Designing a minibinder against a DUF3108 domain-containing protein

The target is a DUF3108 domain-containing protein from Alphaproteobacteria.

Target sequence: MMVDRRMFLSGMVAAGLAPGMANASGTHVWSFDVARNGSNIGRHDVAVNINGSKLVARTSIIFEIGFGPIVLYRYNHEIEENWLGNEIQTISAYTNRDGRETSLRLARDNNQFVGKLNDKQVQLPLHRPTAYWNMSLPGSQNLIETQDGQVFRLQWTSQDDMISYKGKRIPAKRWQSDGDLELTLLTTEKFGWSGMRFDFKDASFTYTARELGSFIKR

Starting binder sequence: QEEEEKEIEEVFESLSPEGKKELKELLEDLYDEIQDAIEDDDDGEFTEEEKKILSIMLYLLSLFWEDEQ

Folding the sequences together gives this model.
């Protein structure tokens, strides 16, 4: 990609454009295998469909943990986000954890979300959901956790890193959050969300990409 | 139930000491998650899947106790 000095400056400008203004219509897919302490427990998939100013993001998380043929934990989480331009409009989420079901449905009403957590009416601040396809990673961030609508407060820091994807070494950034959610997020200029790692209780969770989408920022 | 307990026992006996330690940690984490979930629920009832998982955990705890003897 290296060009002479005149073209170097012009070539770098396009990489910084906001995804909502630059992304073509179509479908962008991330697919990760998820491992707990090195053993595969399931998948985390995201499909982002862009049609003009409308963006629909659909997330599916399916985990199963056990030993041998015996299942000790089942988790399903589904999210749908609807966006208009850079403004989130709705969040719908469903969780089934060992038969315990939770539903969160939120719609934008001015500068807040109104909706339901199960059958209870709720009113929540207007924050983005805990979804990693969206490359808006400010230094300080509030997020809505999609299982039950809790607000997580995070601080992000970053450093340079590398990932391996389909046999290639690719420059990346490694983002570390601190606060209500502590995780490591790997991002690349081309694909956006490219990997993730976190600890929960006594276990380490690692995401390995099968498929990477595009850098999308709303 | 008796076939399920045989299956559990066979897998348990096949685990290394390190594997058994990992299993014990997993059981503790899952028990805490189930307890947290029921404490947050106004109805305070275990799901049928949670009851089954708890039954498996109780049997596994008995195997750990025997193994430590």
């Amino acid at each position: 990609m290296m060009v002479d000095r005149r073209m170097f400056l012009s070539g770098m400008v396009a990489a910084g454009l906001a995804p909502g203004m630059a992304n073509a219509s179509g479908t962008h897919v991330w697919s990760f295998d998820v491992a707990r302490n090195g053993s595969n427990i399931g998948r985390h998939d995201v499909a982002v469909n862009i049609n003009g100013s409308k963006l629909v993001a659909r997330t599916s998380i399916i985990f199963e943990i056990g030993f041998g043929p015996i299942v000790l934990y089942r988790y399903n989480h589904e999210i749908e986000e609807n966006w208009l331009g850079n403004e989130i409009q709705t969040i719908s989420a469903y969780t089934n954890r060992d038969g315990r079901e939770t539903s969160l449905r939120l719609a934008r009403d001015n500068n807040q979300f109104v909706g339901k957590l199960n059958d209870k009416q709720v009113q929540l601040p207007l924050h983005r959901p805990t979804a990693y396809w969206n490359m808006s990673l400010p230094g300080s961030q509030n997020l809505i956790e999609t299982q039950d609508g809790q607000v997580f407060r995070l601080q992000w820091t970053s450093q340079d890193d590398m990932i391996s994807y389909k046999g290639k070494r690719i420059p990346a950034k490694r983002w570390q959050s601190d606060g209500d959610l502590e995780l490591t997020l790997l991002t690349t200029e081309k694909f956006g969300w490219s990997g993730m790692r976190f600890d929960f209780k006594d276990a380490s969770f690692t995401y390995t990409a099968r498929e990477l989408g595009s850098f999308i920022k709303r | 139930q008796e076939e399920e307990e045989k299956e559990i026992e066979e897998v348990f006996e096949s685990l290394s000491p390190e594997g058994k330690k990992e299993l014990k940690e997993l059981l503790e984490d899952l028990y805490d998650e189930i307890q947290d979930a029921i404490e947050d629920d106004d109805d305070g009832e275990f799901t049928e899947e949670e009851k089954k998982i708890l039954s498996i955990m109780l049997y596994l705890l008995s195997l750990f106790w025997e193994d430590e003897q």

All structures and binding outcomes here are computational predictions, and none has been measured.

Trial 1 changes binder Glu50 to Gln and Ile56 to Asn. With these substitutions, the binder is predicted to hold the target about as firmly. Position 50 trades a salt bridge with target Arg100 for a hydrogen bond and touches target Asp98. Asn56 stays against target Ioe70's side chain, leaves Leu72 and hydrogen-bonds to the Val71 backbone. Elsewhere, binder Glu33 loses target Phe200 and Lys201, so gains and losses may cancel. The starting design remains the template, the best design so far on which each trial builds.

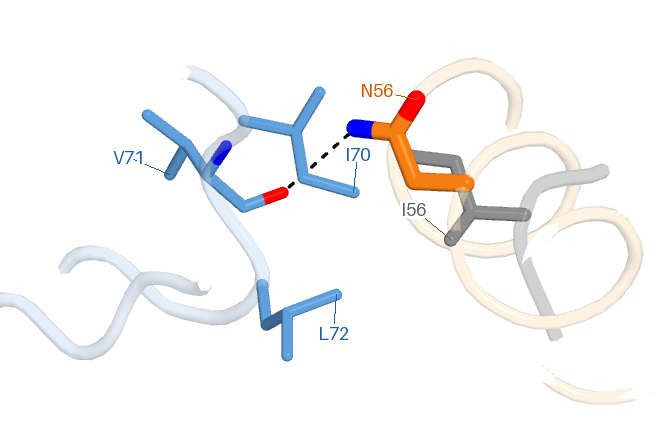
Ile56 to Asn beside target Ile70, Val71 and Leu72, with the old side chain gray, the new one orange and target residues blue. Only one of the repeated predictions is pictured each time, with dashes for its possible hydrogen bonds; some don't hold up in repeat predictions, and the text doesn't count them.

Trial 2 changes Ala37 to Val and Glu50 to Val. The model expects binding to fall sharply. In the template, both residues meet target Arg100, Ala37 by packing and Glu50 by a salt bridge. The variant cannot be placed reliably on the target. Unlike glutamine, valine at 50 offers arginine no polar partner, a plausible cost, though added bulk at 37 may also matter.

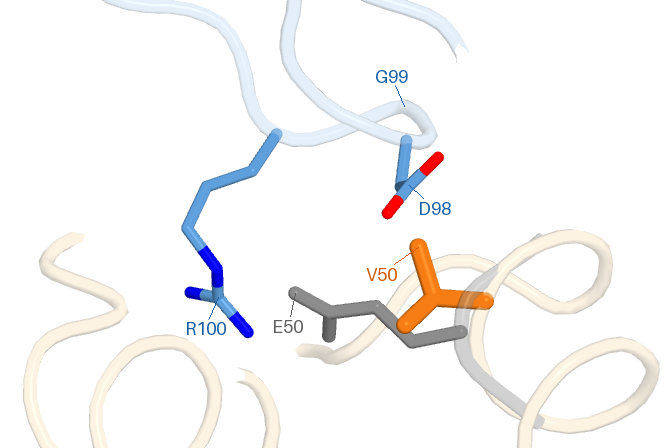
Glu50 to Val, overlaid on the template's pose, with target Asp98, Gly99 and Arg100.

Trial 3 changes Ile53 to Phe and Ile56 to Val. Of template and variant, the better predicted binder is the template, by far. Its Ile53 rests on target Leu72 and Asp98, and its Ile56 on target Ile70 and Leu72. The variant has no dependable bound arrangement. Perhaps the aromatic ring crowds this patch while the shorter valine covers less of it.

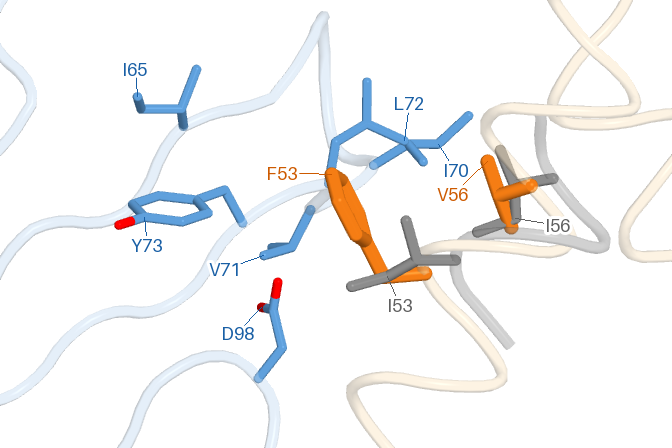
Ile53 to Phe and Ile56 to Val, overlaid on the template's pose, with target Ile65, Ile70, Val71, Leu72, Tyr73 and Asp98.

Trial 4 changes Thr47 to Asp and Glu49 to Lys. With both applied, predicted binding is greatly reduced, and the binder's placement becomes uncertain. In the template, loop residue Thr47 hydrogen-bonds to the backbone of target Asp98, and Glu49 forms a salt bridge with target Arg74. The substitutions could create like-charge repulsion at both sites, with aspartate beside Asp98 and lysine beside Arg74.

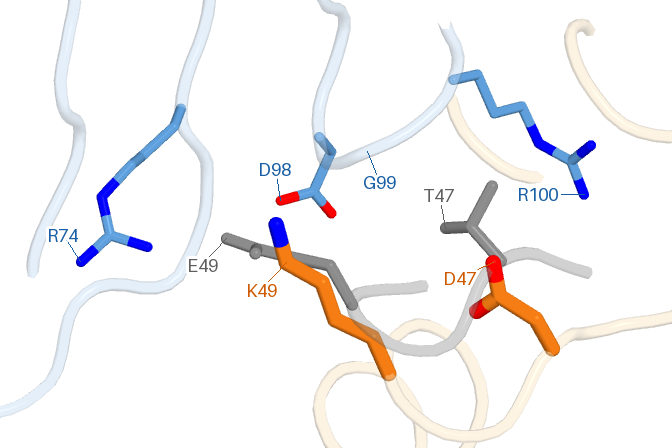
Thr47 to Asp and Glu49 to Lys, with target Arg74, Asp98, Gly99 and Arg100.

Trial 5 changes Val11 to Glu in the first helix. Given this substitution, the binder is expected to bind better. Glutamate lies against target Phe67 and Gly68, as valine does, so its own contacts do not explain the gain. Nearby, binder Glu4 picks up target Ile70 and binder Ile8 picks up Phe67 and Pro69, while binder Glu33 loses Phe200 and Lys201. The first helix may therefore sit more snugly. This variant becomes the template.

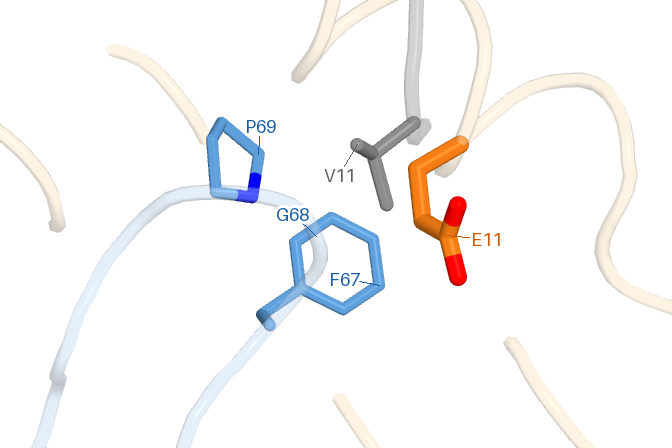
Val11 to Glu, with target Phe67, Gly68 and Pro69.

Trial 6 changes Glu9 to Lys and Ile56 to Asn. All told, the variant is predicted to bind more strongly. Position 9 has no lasting target contact before or after. Asn56 preserves the contact with target Ile70 and adds a hydrogen bond to the Val71 backbone, which an isoleucine side chain cannot make. Binder Leu60 also reaches Ile70. The bond may help, but Asn56 is also part of the neutral pair in trial 1, so neither substitution earns sole credit. Both are carried forward.

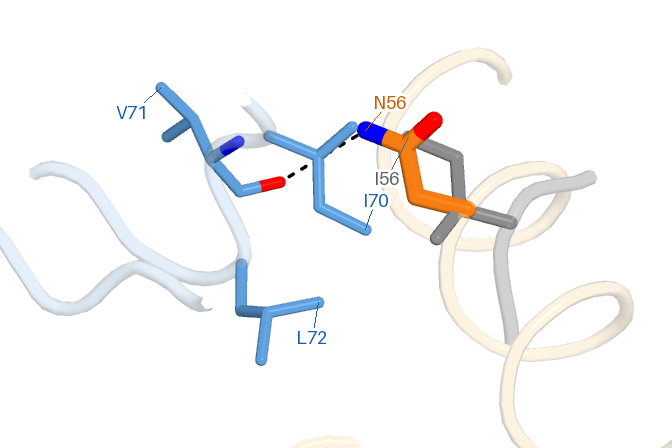
Ile56 to Asn, with target Ile70, Val71 and Leu72.

Trial 7 changes Glu4 to Leu. The modelled binder holds the target about as firmly. Glutamate touches target Pro69 and Ile70, whereas leucine touches only Pro69. Extra hydrophobicity seems to buy nothing at this end of the first helix, and the template stays.

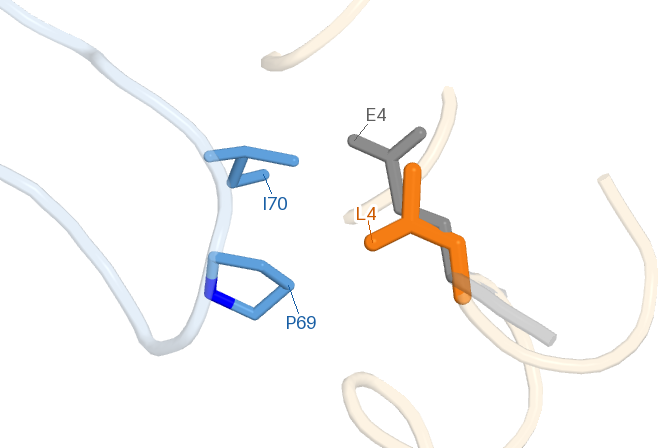
Glu4 to Leu, with target Pro69 and Ile70.

Trial 8 changes Phe12 to Met and Asp36 to Lys. The model expects binding to fall steeply. Phe12 leans on target Phe67, a contact methionine does not maintain, while position 36 makes no consistent contact in either form. Losing the aromatic pairing is a likely cost, although the charge reversal could act indirectly.

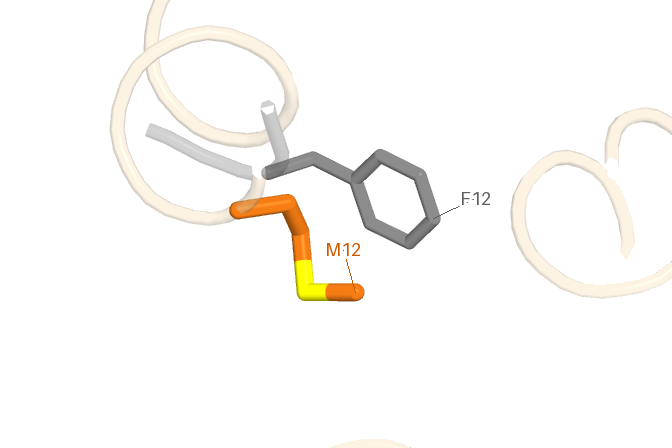
Phe12 to Met, with the old binder overlaid on the new pose and no target residue close enough to draw.

Trial 9 changes Leu27 to Gly and Phe46 to Leu. Of the two designs, the template is much the better predicted binder. Glycine gives up the contact Leu27 makes with target Leu72, while position 46 only grazes target Arg100 either way. Binder Asn56 also loses its hydrogen bond, and binder Leu60 leaves target Ile70. Glycine may leave a cavity and loosen the second helix, disturbing its neighbors.

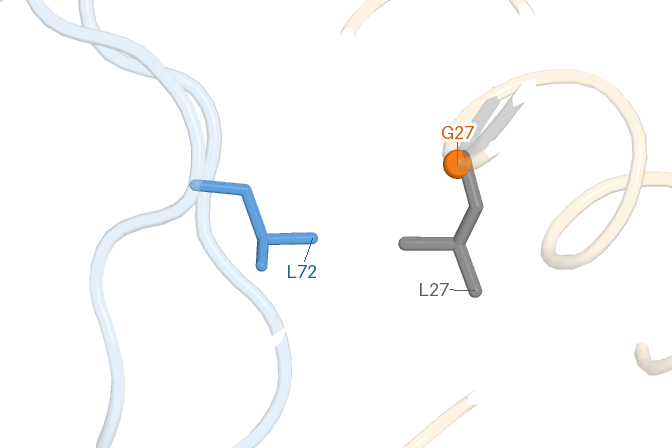
Leu27 to Gly, with target Leu72.

Trial 10 changes Lys52 to Glu in the third helix. With this applied, computed binding is greatly reduced, and no reliable complex emerges. Lys52 has no persistent target contact, so contacts do not explain the result. One possibility is that an already acidic binder tolerates more negative charge poorly here.

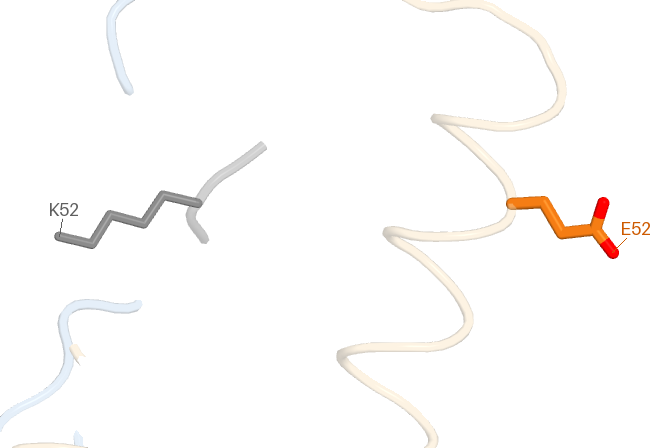
Lys52 to Glu, overlaid on the template's pose, with no target residue close enough to draw.

Trial 11 changes Asp29 to Ile and Glu49 to Gln. Given these, the binder is expected to bind much as before. Ile29 keeps the contact with target Lys201 and removes a negative charge near target Asp202. Gln49 likewise removes one near target Asp98 but forfeits the Arg74 salt bridge. That bridge appears dispensable here, perhaps because relieved repulsion compensates. The template is unchanged.

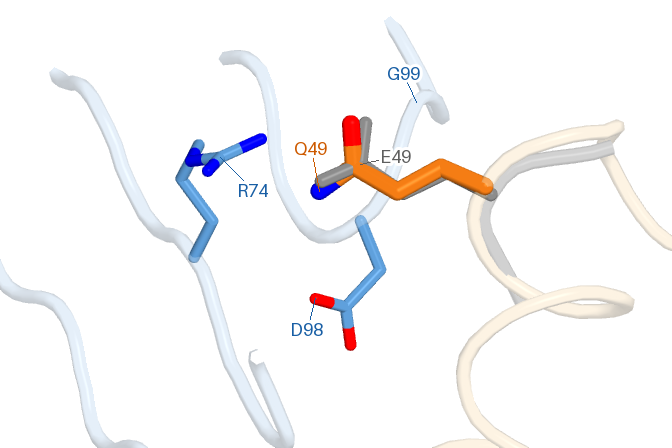
Glu49 to Gln, with target Arg74, Asp98 and Gly99.

Trial 12 changes Glu11 to Gln. The variant is predicted to bind far more weakly, with no settled placement. In the current template, Glu11 touches target Phe67 and hydrogen-bonds to the Gly68 backbone. Glutamine is nearly the same shape but neutral, which suggests that the carboxylate matters, possibly as a stronger hydrogen-bond acceptor.

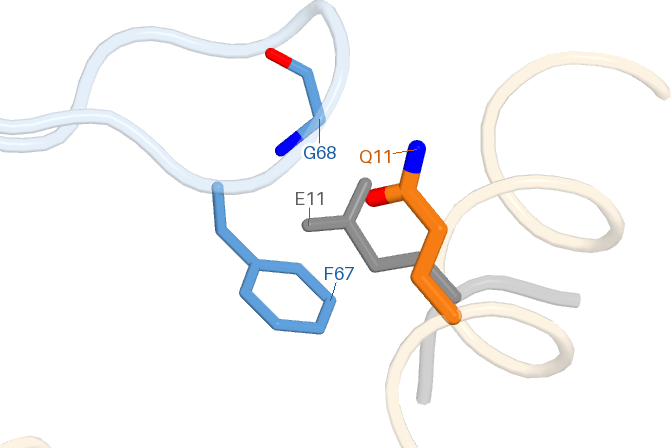
Glu11 to Gln, overlaid on the template's pose, with target Phe67 and Gly68.

Trial 13 changes Glu11 to Lys and Phe12 to Gln. The modelled binder holds the target far less firmly, and its new contacts are uncertain. Both original residues touch target Phe67. Lysine cannot accept a hydrogen bond from target Gly68, and glutamine has no ring to offer Phe67, so either could be responsible.

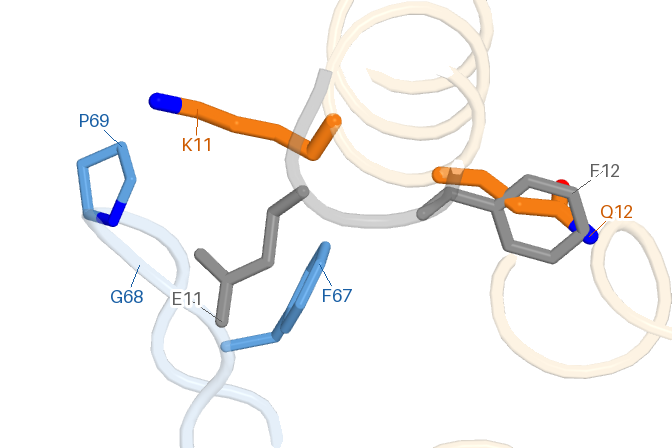
Glu11 to Lys and Phe12 to Gln, with target Phe67, Gly68 and Pro69.

Trial 14 changes Glu11 to Tyr and Glu50 to Gln. The model expects binding to drop sharply and cannot position the variant confidently. The pair removes the carboxylates that engage target Gly68 and Arg100. Since Gln50 is tolerated in trial 1, suspicion falls on the bulky tyrosine, although it is not tested alone.

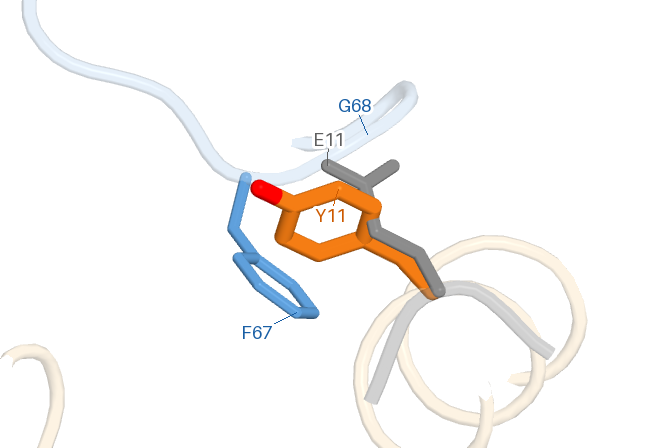
Glu11 to Tyr, overlaid on the template's pose, with target Phe67 and Gly68.

Trial 15 changes Glu7 to Asp and Leu15 to Glu. Between template and variant, the prediction strongly favors the template. There, Glu7 rests on target Pro69 and loop residue Leu15 on target Phe67. The variant's placement is unresolved, but aspartate may be too short to reach the proline, and glutamate would put a charge against a hydrophobic ring.

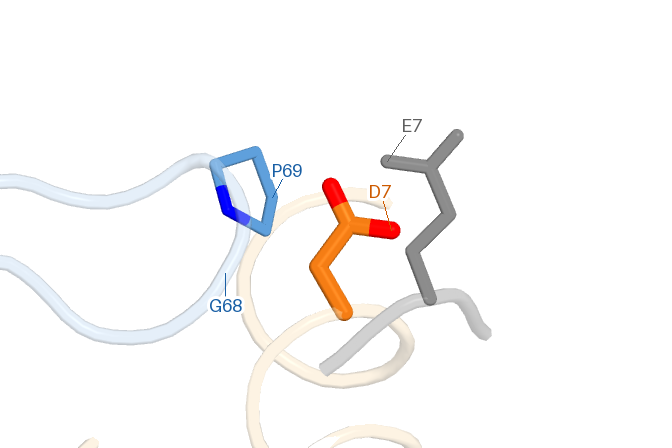
Glu7 to Asp, overlaid on the template's pose, with target Gly68 and Pro69.

Trial 16 changes Glu11 to Met. With this applied, predicted binding is much reduced, again without a trustworthy complex. Methionine could plausibly cover target Phe67 but would poorly replace the hydrogen bond to Gly68. Valine supports a modelled complex in the starting design without that bond, so side-chain size or the surrounding sequence probably matters too.

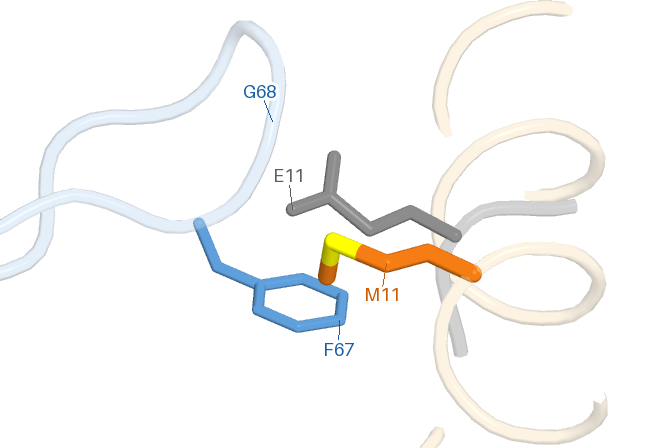
Glu11 to Met, overlaid on the template's pose, with target Phe67 and Gly68.

Trial 17 changes Ile8 to Thr and Ile38 to Val. Given both, the binder is expected to bind better. Ile8 touches target Phe67, Pro69 and Ile70, whereas the smaller, more polar threonine retains only Phe67. Position 38 merely brushes target Arg100 before and after. These contacts do not account for the gain, and neither substitution is isolated. Both are kept.

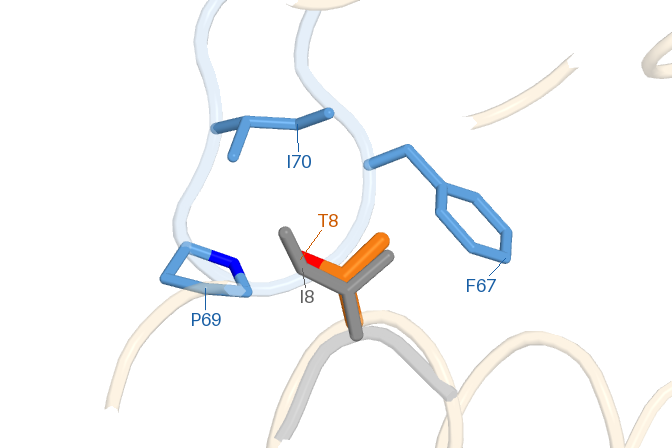
Ile8 to Thr, with target Phe67, Pro69 and Ile70.

The best design overall combines Ile8 to Thr, Glu9 to Lys, Val11 to Glu, Ile38 to Val and Ile56 to Asn. It is predicted to bind far better than the starting design, with a confidently modelled interface.

Final binder sequence: QEEEEKETKEEFESLSPEGKKELKELLEDLYDEIQDAVEDDDDGEFTEEEKKILSNMLYLLSLFWEDEQ

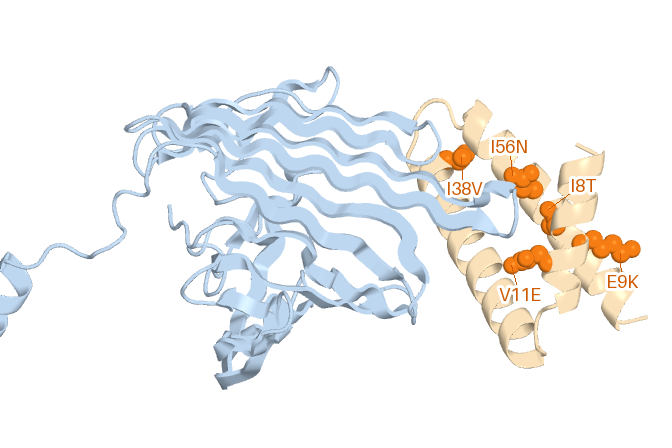
The whole final complex, with the target pale blue, the binder pale orange and side chains that differ from the start as orange spheres.

The predictions favor a binder that covers the target's largely hydrophobic stretch from Ile65 to Tyr73 with nonpolar side chains. Binder Phe12, Leu15, Leu23 and Leu60 gather around target Phe67, while binder Leu27, Leu30 and Ile53 meet target Leu72. Polar groups suit the backbone of this stretch, with glutamate at binder position 11 beside Gly68 and asparagine at 56 beside Val71. Around target Asp98 and Arg100, the favored binder has small Ala37, hydrogen-bonding Thr47, acidic Asp41 and a polar partner for the arginine at 50.

Binder positions 4, 29 and 49 appear to allow some variation, and smaller residues at 8 and 38 are favored as a pair. The predictions argue against Gln or Met at 11 and Glu at 52. Less directly, paired substitutions warn against weakening the packing around target Phe67, placing glycine at binder position 27, enlarging 53, making 50 nonpolar, or adding like charges beside target Arg74 and Asp98.